# Nanobody replacements at the interface with FrpC

The target was iron-regulated protein FrpC from Celeribacter marinus.

Target sequence: MAIFLVWELSDLTQVGSGFSVNTGATPELVHVVDEDAFLENTDSTQTLETAQTLNGSSYATNSAVFVEDSYVMRPAGGPTDGSQDFTIFLLHVGGDWVGAASTAPLVEGASYTYVGSANTNPSVAYADLHVCFQAGT

Starting nanobody, numbered sequentially along the chain: EVQLVESGGGLVQPGGSLRLSCTASGMISNILDMGWYRQAPGNQRELAATIIGEDVIHYADSVKGRFTISRDKNTVYLQMNSLKPEDTAVYYCHLLLWYRGGRLEKYWGQGTQVTVSS

Folding the sequences together gives this model.
Amino acid sequence: MAIFLVWELSDLTQVGSGFSVNTGATPELVHVVDEDAFLENTDSTQTLETAQTLNGSSYATNSAVFVEDSYVMRPAGGPTDGSQDFTIFLLHVGGDWVGAASTAPLVEGASYTYVGSANTNPSVAYADLHVCFQAGT
Amino acid sequence: EVQLVESGGGLVQPGGSLRLSCTASGMISNILDMGWYRQAPGNQRELAATIIGEDVIHYADSVKGRFTISRDKNTVYLQMNSLKPEDTAVYYCHLLLWYRGGRLEKYWGQGTQVTVSS
């Protein structure tokens, strides 16, 4: 059993070569049951532990959960040496795109730019996904 | 409705060149990702080259220095030079759109065969 934060698509806005986190965005804590320690593209053992509402839709217990695409991101105006770079993973639940999981916290009102690394078959350890919620100001 | 139209594949000898193109109908903005993936028989589909957002380019290590991706509006091109037998695959145009309001749409082209054989 694993938990991590998901920023719902409705709370993110694409801007140029990146995205921003909308004011008032509140990520959702997602509960996953899995046979292994990795969140992957297509794994029938990766399912919701409990019913959850995500991105405006309700999903039942045992709905399939997987990631399909990943991107390396940088805070807007951040250092180009890669020291603050992190990865987001676009998440499916029950066959729908719902949001992004991330290896770093996303900050309400902040902007992030793409750096590279597009992958349509990602795998990430649950331990690397951000789980600690902090409200922005 | 978005459709992807691919062209430019074919049969070429090792060391040859091909240029692929892919045009997305009716689309000009909201592109998250547009590029090329390839799938050889018995393998998973893998990235070849893509343009992320407006201008962030990413290449697979196996094609760096030989392939060049570019985009003009809603058309993406892949210039493939110094082709090797290992480049033999079906090449698929990939498009990921991110609409305001939190909706993503993904599109794949029909695929165009590239065969590198002596």

All structures and effects on binding here were computed, with each verdict resting on how favorably a modelled interface was judged, not on a measurement.

## CDR1 and CDR2 around the target's Tyr71 and Tyr114

The first round made the replacement L32Q in CDR1, where leucine lay against the target's Gln14, Tyr71 and Tyr114. The predicted effect was strongly negative. No reliable binding arrangement emerged, probably because a polar amide was a poor substitute for a greasy side chain beside aromatic rings.

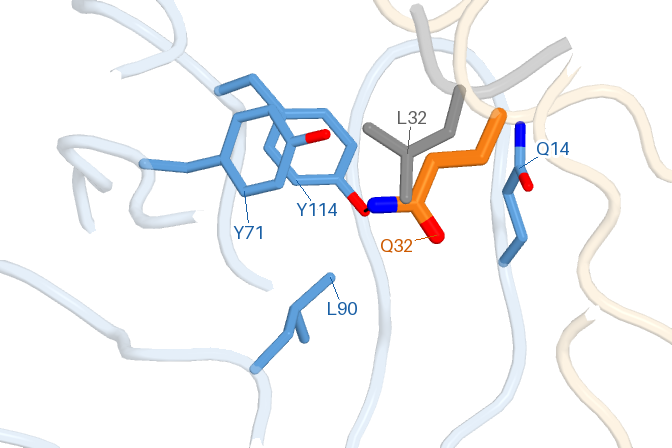
L32Q with target Gln14, Tyr71, Leu90 and Tyr114, showing the old side chain in gray, the new one in orange and target residues in blue. Only one of the repeated predictions is pictured each time, with dashes for its possible hydrogen bonds; the text counts only contacts that most of the models share.

V56F enlarged a CDR2 valine that touched the target's Tyr114 and Val115. Predicted binding stayed about the same. The ring met Val115 and Gly116 instead, while the binder's Ile52 lost Gly116, suggesting an even trade. The starting design remained the running best.

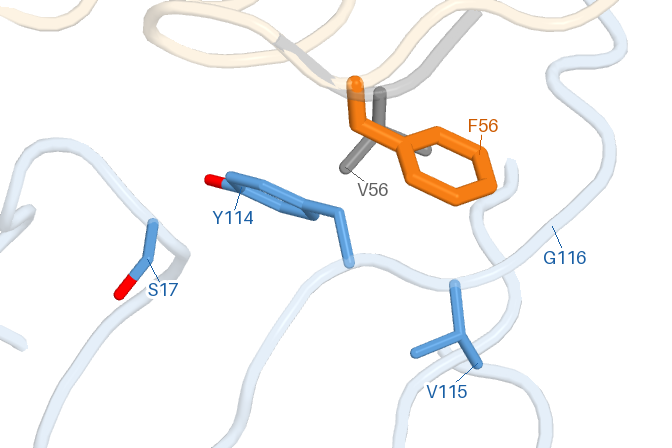
V56F with target Ser17, Tyr114, Val115 and Gly116.

Next came I52K, at a CDR2 isoleucine resting on the target's Tyr71, Tyr114, Gly116 and Ala118. This variant was predicted to bind far worse. It could not be placed with confidence, plausibly because lysine brought a charge into a snug, largely nonpolar site.

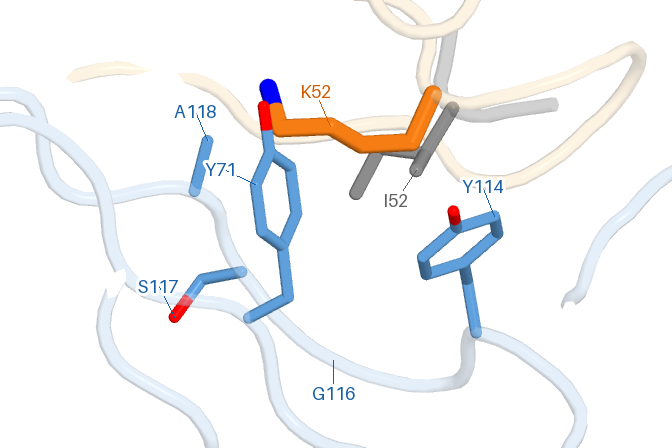
I52K with target Tyr71, Tyr114, Gly116, Ser117 and Ala118.

In CDR1, D33W replaced an aspartate that both touched and hydrogen-bonded to the target's Tyr71. The modelled interaction got much weaker. Tryptophan reached Tyr71 and Ala118, but the binder's Ile31 lost its backbone hydrogen bond to Gln14, Leu32 left Tyr71, and Ile52 left Gly116. The bulky ring probably pushed its neighbors off the surface.

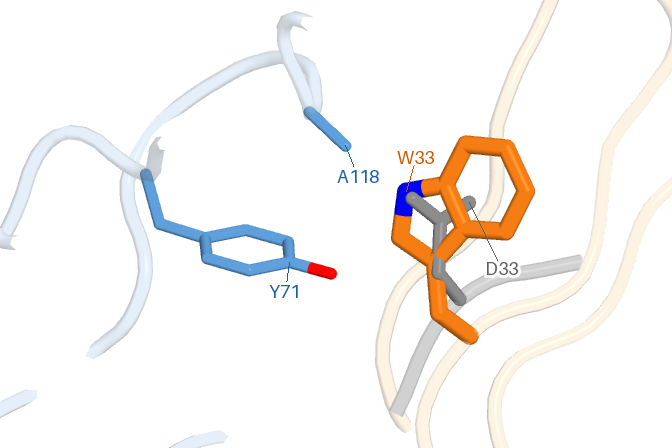
D33W with target Tyr71 and Ala118.

L32N returned to the leucine contacting the target's Gln14, Tyr71 and Tyr114. It was expected to reduce affinity sharply. Asparagine kept only Gln14, and the binder also lost the Ile31 hydrogen bond, Ile52's contact with Gly116 and Trp98's with Phe19. As with glutamine, the likely problem was too little hydrophobic surface.

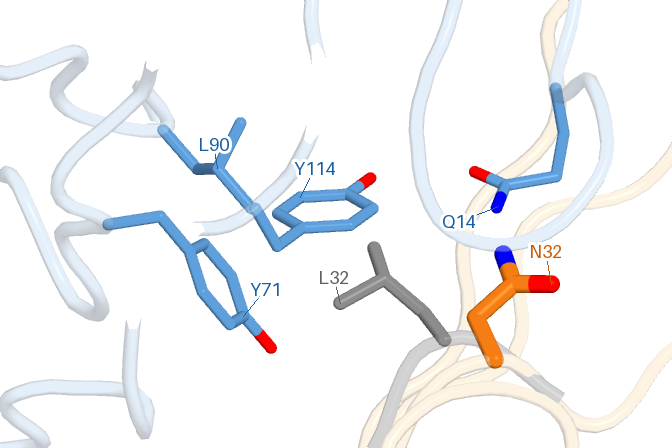
L32N with target Gln14, Tyr71, Leu90 and Tyr114.

D55S shortened a CDR2 aspartate hydrogen-bonded to the target's Ser17. The predicted effect was neutral. Serine made no lasting contact, while the binder's His58 gained a hydrogen bond to the Ala118 backbone. The original bond was apparently dispensable or compensated, and the running best stood.

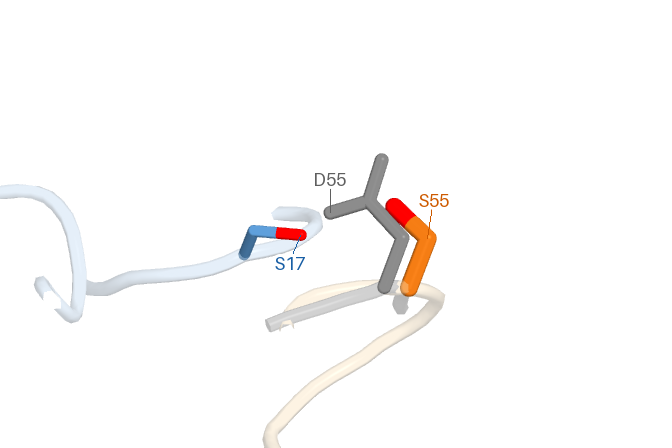
D55S with target Ser17.

## CDR3 and the flanking loops

One round combined L32I, W98R and G102A. Leu32 had touched the target's Gln14, Tyr71 and Tyr114. In CDR3, Trp98 had nestled against Leu9, Leu12, Gln14 and Phe19, and the Gly102 backbone had hydrogen-bonded to Asn55. The combination was predicted to bind much worse and gave no dependable complex. Arginine in a hydrophobic patch was a plausible cause, but the three effects could not be separated.

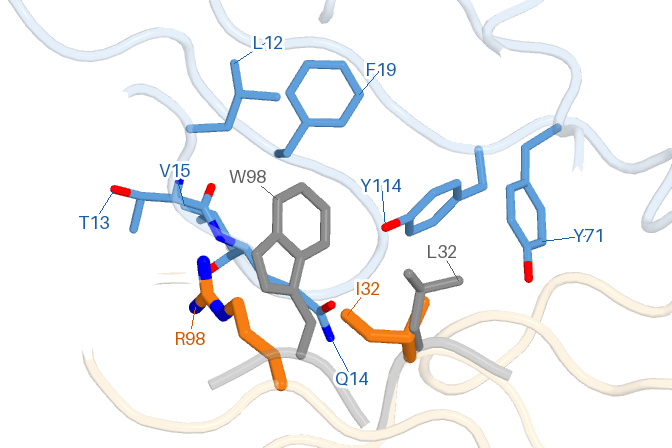
W98R and L32I laid onto the earlier design's pose, with target Leu12, Gln14, Phe19, Tyr71 and Tyr114.

H58F changed a CDR2 histidine that leaned on the target's Ser117 and hydrogen-bonded to its backbone. The modelled interaction got stronger, making this the running best. Phenylalanine lay across Gly116 and Ser117, where a flat nonpolar ring may have covered the backbone well enough to outweigh the lost bond.

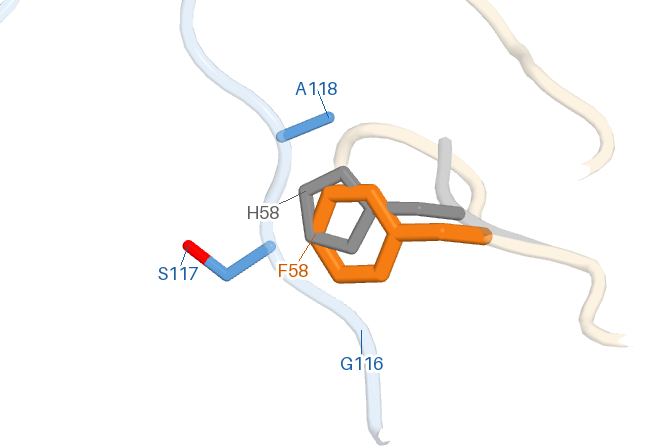
H58F with target Gly116, Ser117 and Ala118.

L104F put a ring where a CDR3 leucine met the target's Leu9 and Trp97. The predicted effect was heavily negative. No trustworthy pose was found, which suggested that the space could not take a rigid aromatic group.

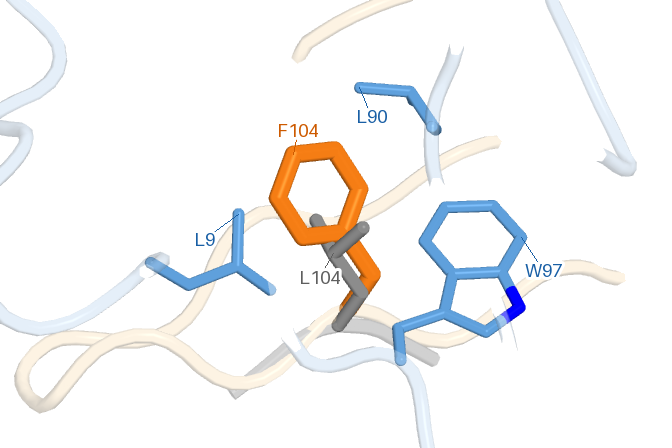
L104F with target Leu9, Leu90 and Trp97.

L32W, L104M and K106R then came together. Leu32 had contacted the target's Gln14, Tyr71 and Tyr114, and Leu104 its Leu9 and Trp97. Lys106 in CDR3 had formed salt bridges with Glu68 and Asp69 while resting on Glu68 and Trp97. The trio was expected to enhance affinity, and all three entered the running best.

Trp32 spread over the target's Gln14, Ser17, Gly18 and Tyr71. Met104 added Leu90 and a backbone hydrogen bond to Trp97, while Arg106 kept the salt bridges and bonded to the Glu68 backbone. In CDR2, contact with Ser17 shifted from Glu54 and Asp55 to Ile52 and Val56. Fuller packing may have explained the gain, though no replacement could be credited alone.

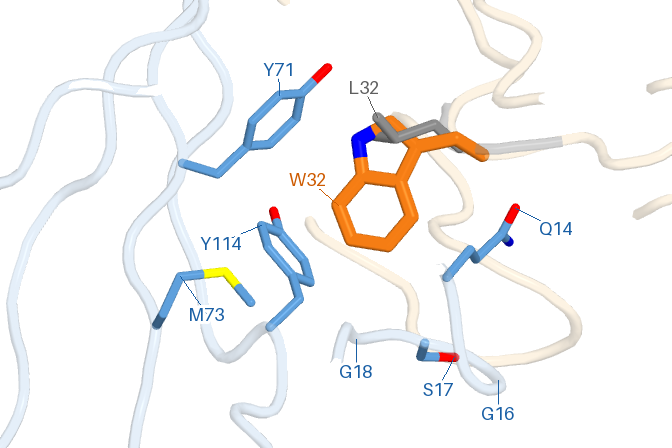
L32W with target Gln14, Ser17, Gly18, Tyr71 and Tyr114.

M104Y replaced the methionine now lying against the target's Leu9, Leu90 and Trp97. The modelled interaction weakened drastically, leaving no convincing arrangement. Together with phenylalanine, this pointed to a site suited to flexible, nonaromatic side chains.

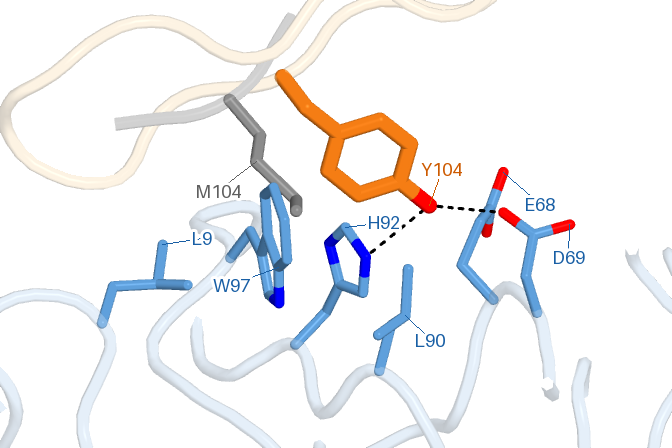
M104Y with target Leu9, Glu68, Asp69, Leu90 and Trp97.

R103Q removed a CDR3 charge that had no persistent partner on the target. Expected affinity was essentially unchanged, and the replacement was not kept. Glutamine only grazed the target's Leu9, consistent with a peripheral position.

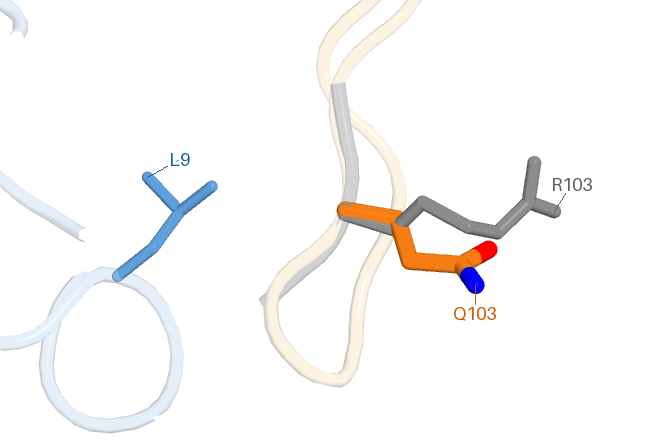
R103Q with target Leu9.

## The target's Tyr114 strand and Phe19 patch

F58H restored histidine where phenylalanine now touched the target's Tyr114, Gly116 and Ser117. The variant was predicted to bind about equally well, so Phe58 stayed. Histidine kept those contacts and regained the Ser117 backbone bond, while the binder's Leu47 reached Ala118. Phenylalanine's earlier advantage therefore seemed to depend on the surrounding design.

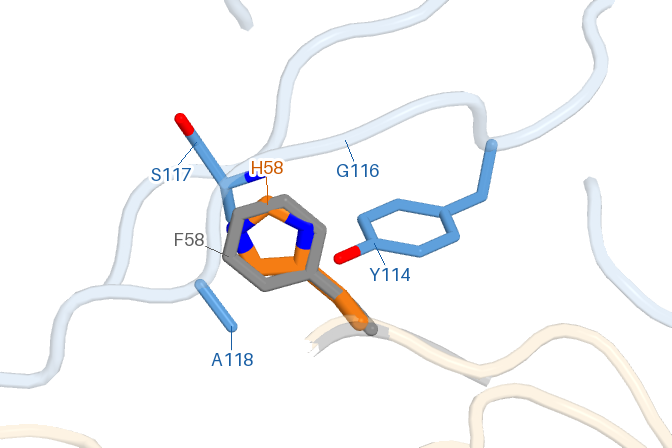
F58H with target Tyr114, Gly116, Ser117 and Ala118.

W98H shrank the CDR3 ring seated on the target's Leu9, Leu12, Gln14 and Phe19. A large loss of affinity was expected. The complex could not be modelled confidently, probably because histidine was too small and polar to cover this patch.

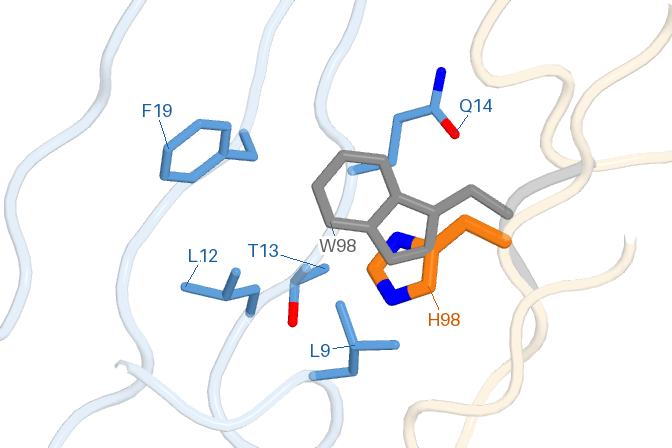
W98H with target Leu9, Leu12, Gln14 and Phe19.

I52L altered the branching of a residue that touched the target's Ser17, Tyr71 and Tyr114 and bonded to Ser17 through its backbone. The predicted effect was strongly negative. Leucine kept the tyrosines and gained Gly116 but lost Ser17. The binder's Trp32 shifted from Ser17 and Gly18 toward Phe19 and Tyr114, hydrogen-bonding to Tyr71, and Asp33 stopped packing on Tyr71. These exchanges did not clearly explain so large a drop, though isoleucine's shape appeared to matter.

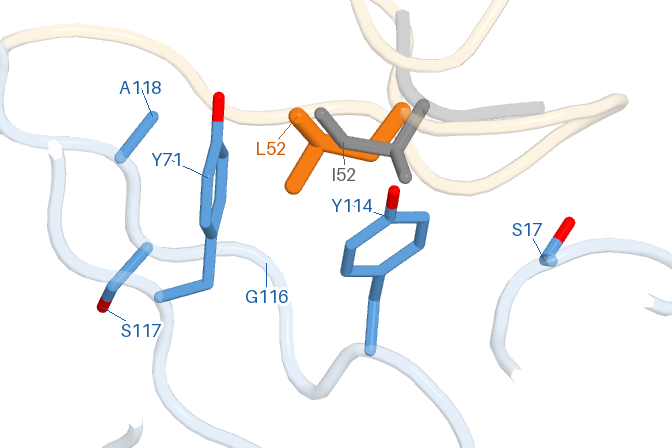
I52L with target Ser17, Tyr71, Tyr114 and Gly116.

## Around the target's Tyr71 and Asp69

D33G removed the side chain that touched and hydrogen-bonded to the target's Tyr71. This design was predicted to bind better and became the running best. Glycine made no steady contact, but the binder's Trp32 gained Tyr114, and framework Tyr37 settled on Ala118, bonding to its backbone. Meanwhile Ile52 lost its Ser17 bond and Tyr71 contact, and His94 left the target's Thr120. Given the tryptophan result, less bulk here probably let the surfaces seat more comfortably.

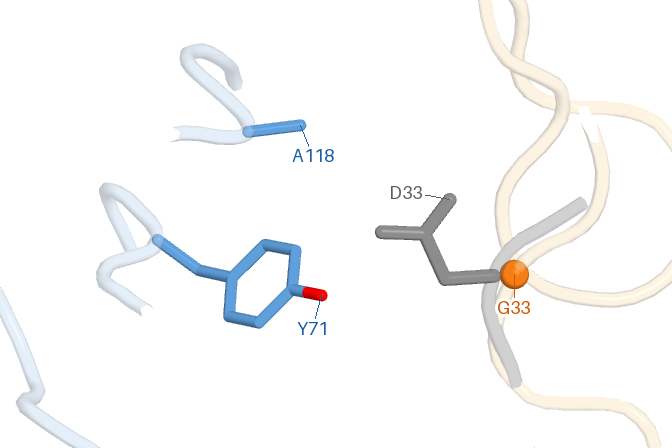
D33G with target Tyr71 and Ala118.

Another round joined V56I, G102S and R106S. Val56 had touched the target's Ser17 and Tyr114, Gly102 had bonded to Asn55 through its backbone, and Arg106 had paired with Glu68 and Asp69 beside Trp97. The modelled interaction got far weaker, with no reliable pose. Losing the salt bridges or glycine's flexibility could have been responsible, but neither was tested alone.

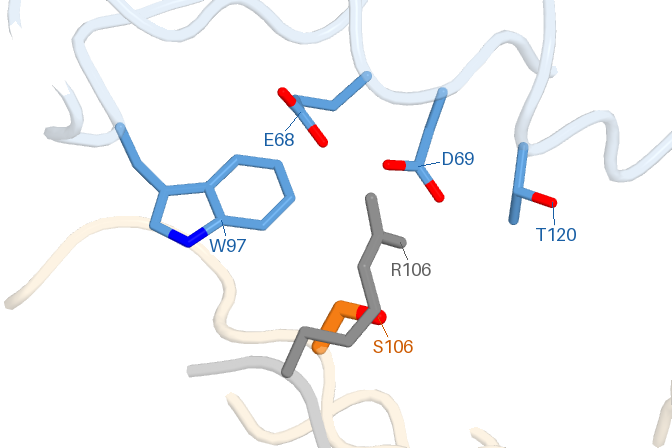
R106S laid onto the earlier design's pose, with target Glu68, Asp69, Trp97 and Thr120.

## What the predictions favored

The best design overall carried L32W, D33G, H58F, L104M and K106R. It had a confidently modelled interface and was predicted to bind far better than the start.

Final sequence: EVQLVESGGGLVQPGGSLRLSCTASGMISNIWGMGWYRQAPGNQRELAATIIGEDVIFYADSVKGRFTISRDKNTVYLQMNSLKPEDTAVYYCHLLLWYRGGRMERYWGQGTQVTVSS

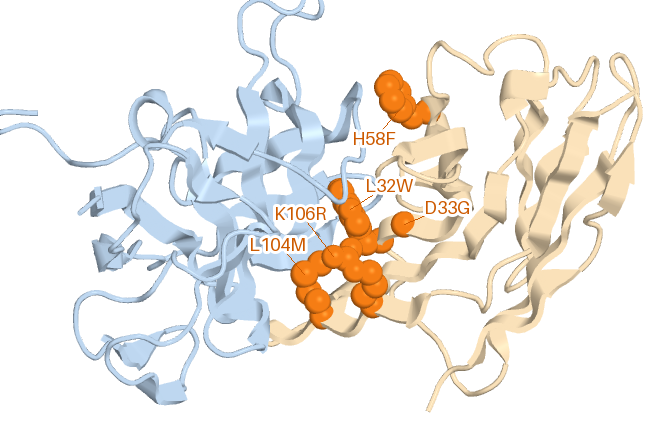
The final complex, with the target in pale blue, the binder in pale orange and side chains differing from the start as orange spheres.

The predictions favored hydrophobic side chains of the proper shape: tryptophan at binder position 98 over the target's Leu9, Leu12 and Phe19, leucine or tryptophan at 32 beside Tyr71, isoleucine at 52 against Tyr114, and methionine or leucine at 104 against Leu9 and Trp97. Glycine at 33 did best, and either phenylalanine or histidine at 58 suited the later interface. A positive charge at 106 facing Glu68 and Asp69 and glycine at 102 persisted throughout, although neither was tested in isolation.

Binder positions 55, 56 and 103 tolerated the single replacements tried. The predictions argued against polar amides at 32, bulk at 33, lysine or even leucine at 52, smaller or charged residues at 98, and aromatic rings at 104.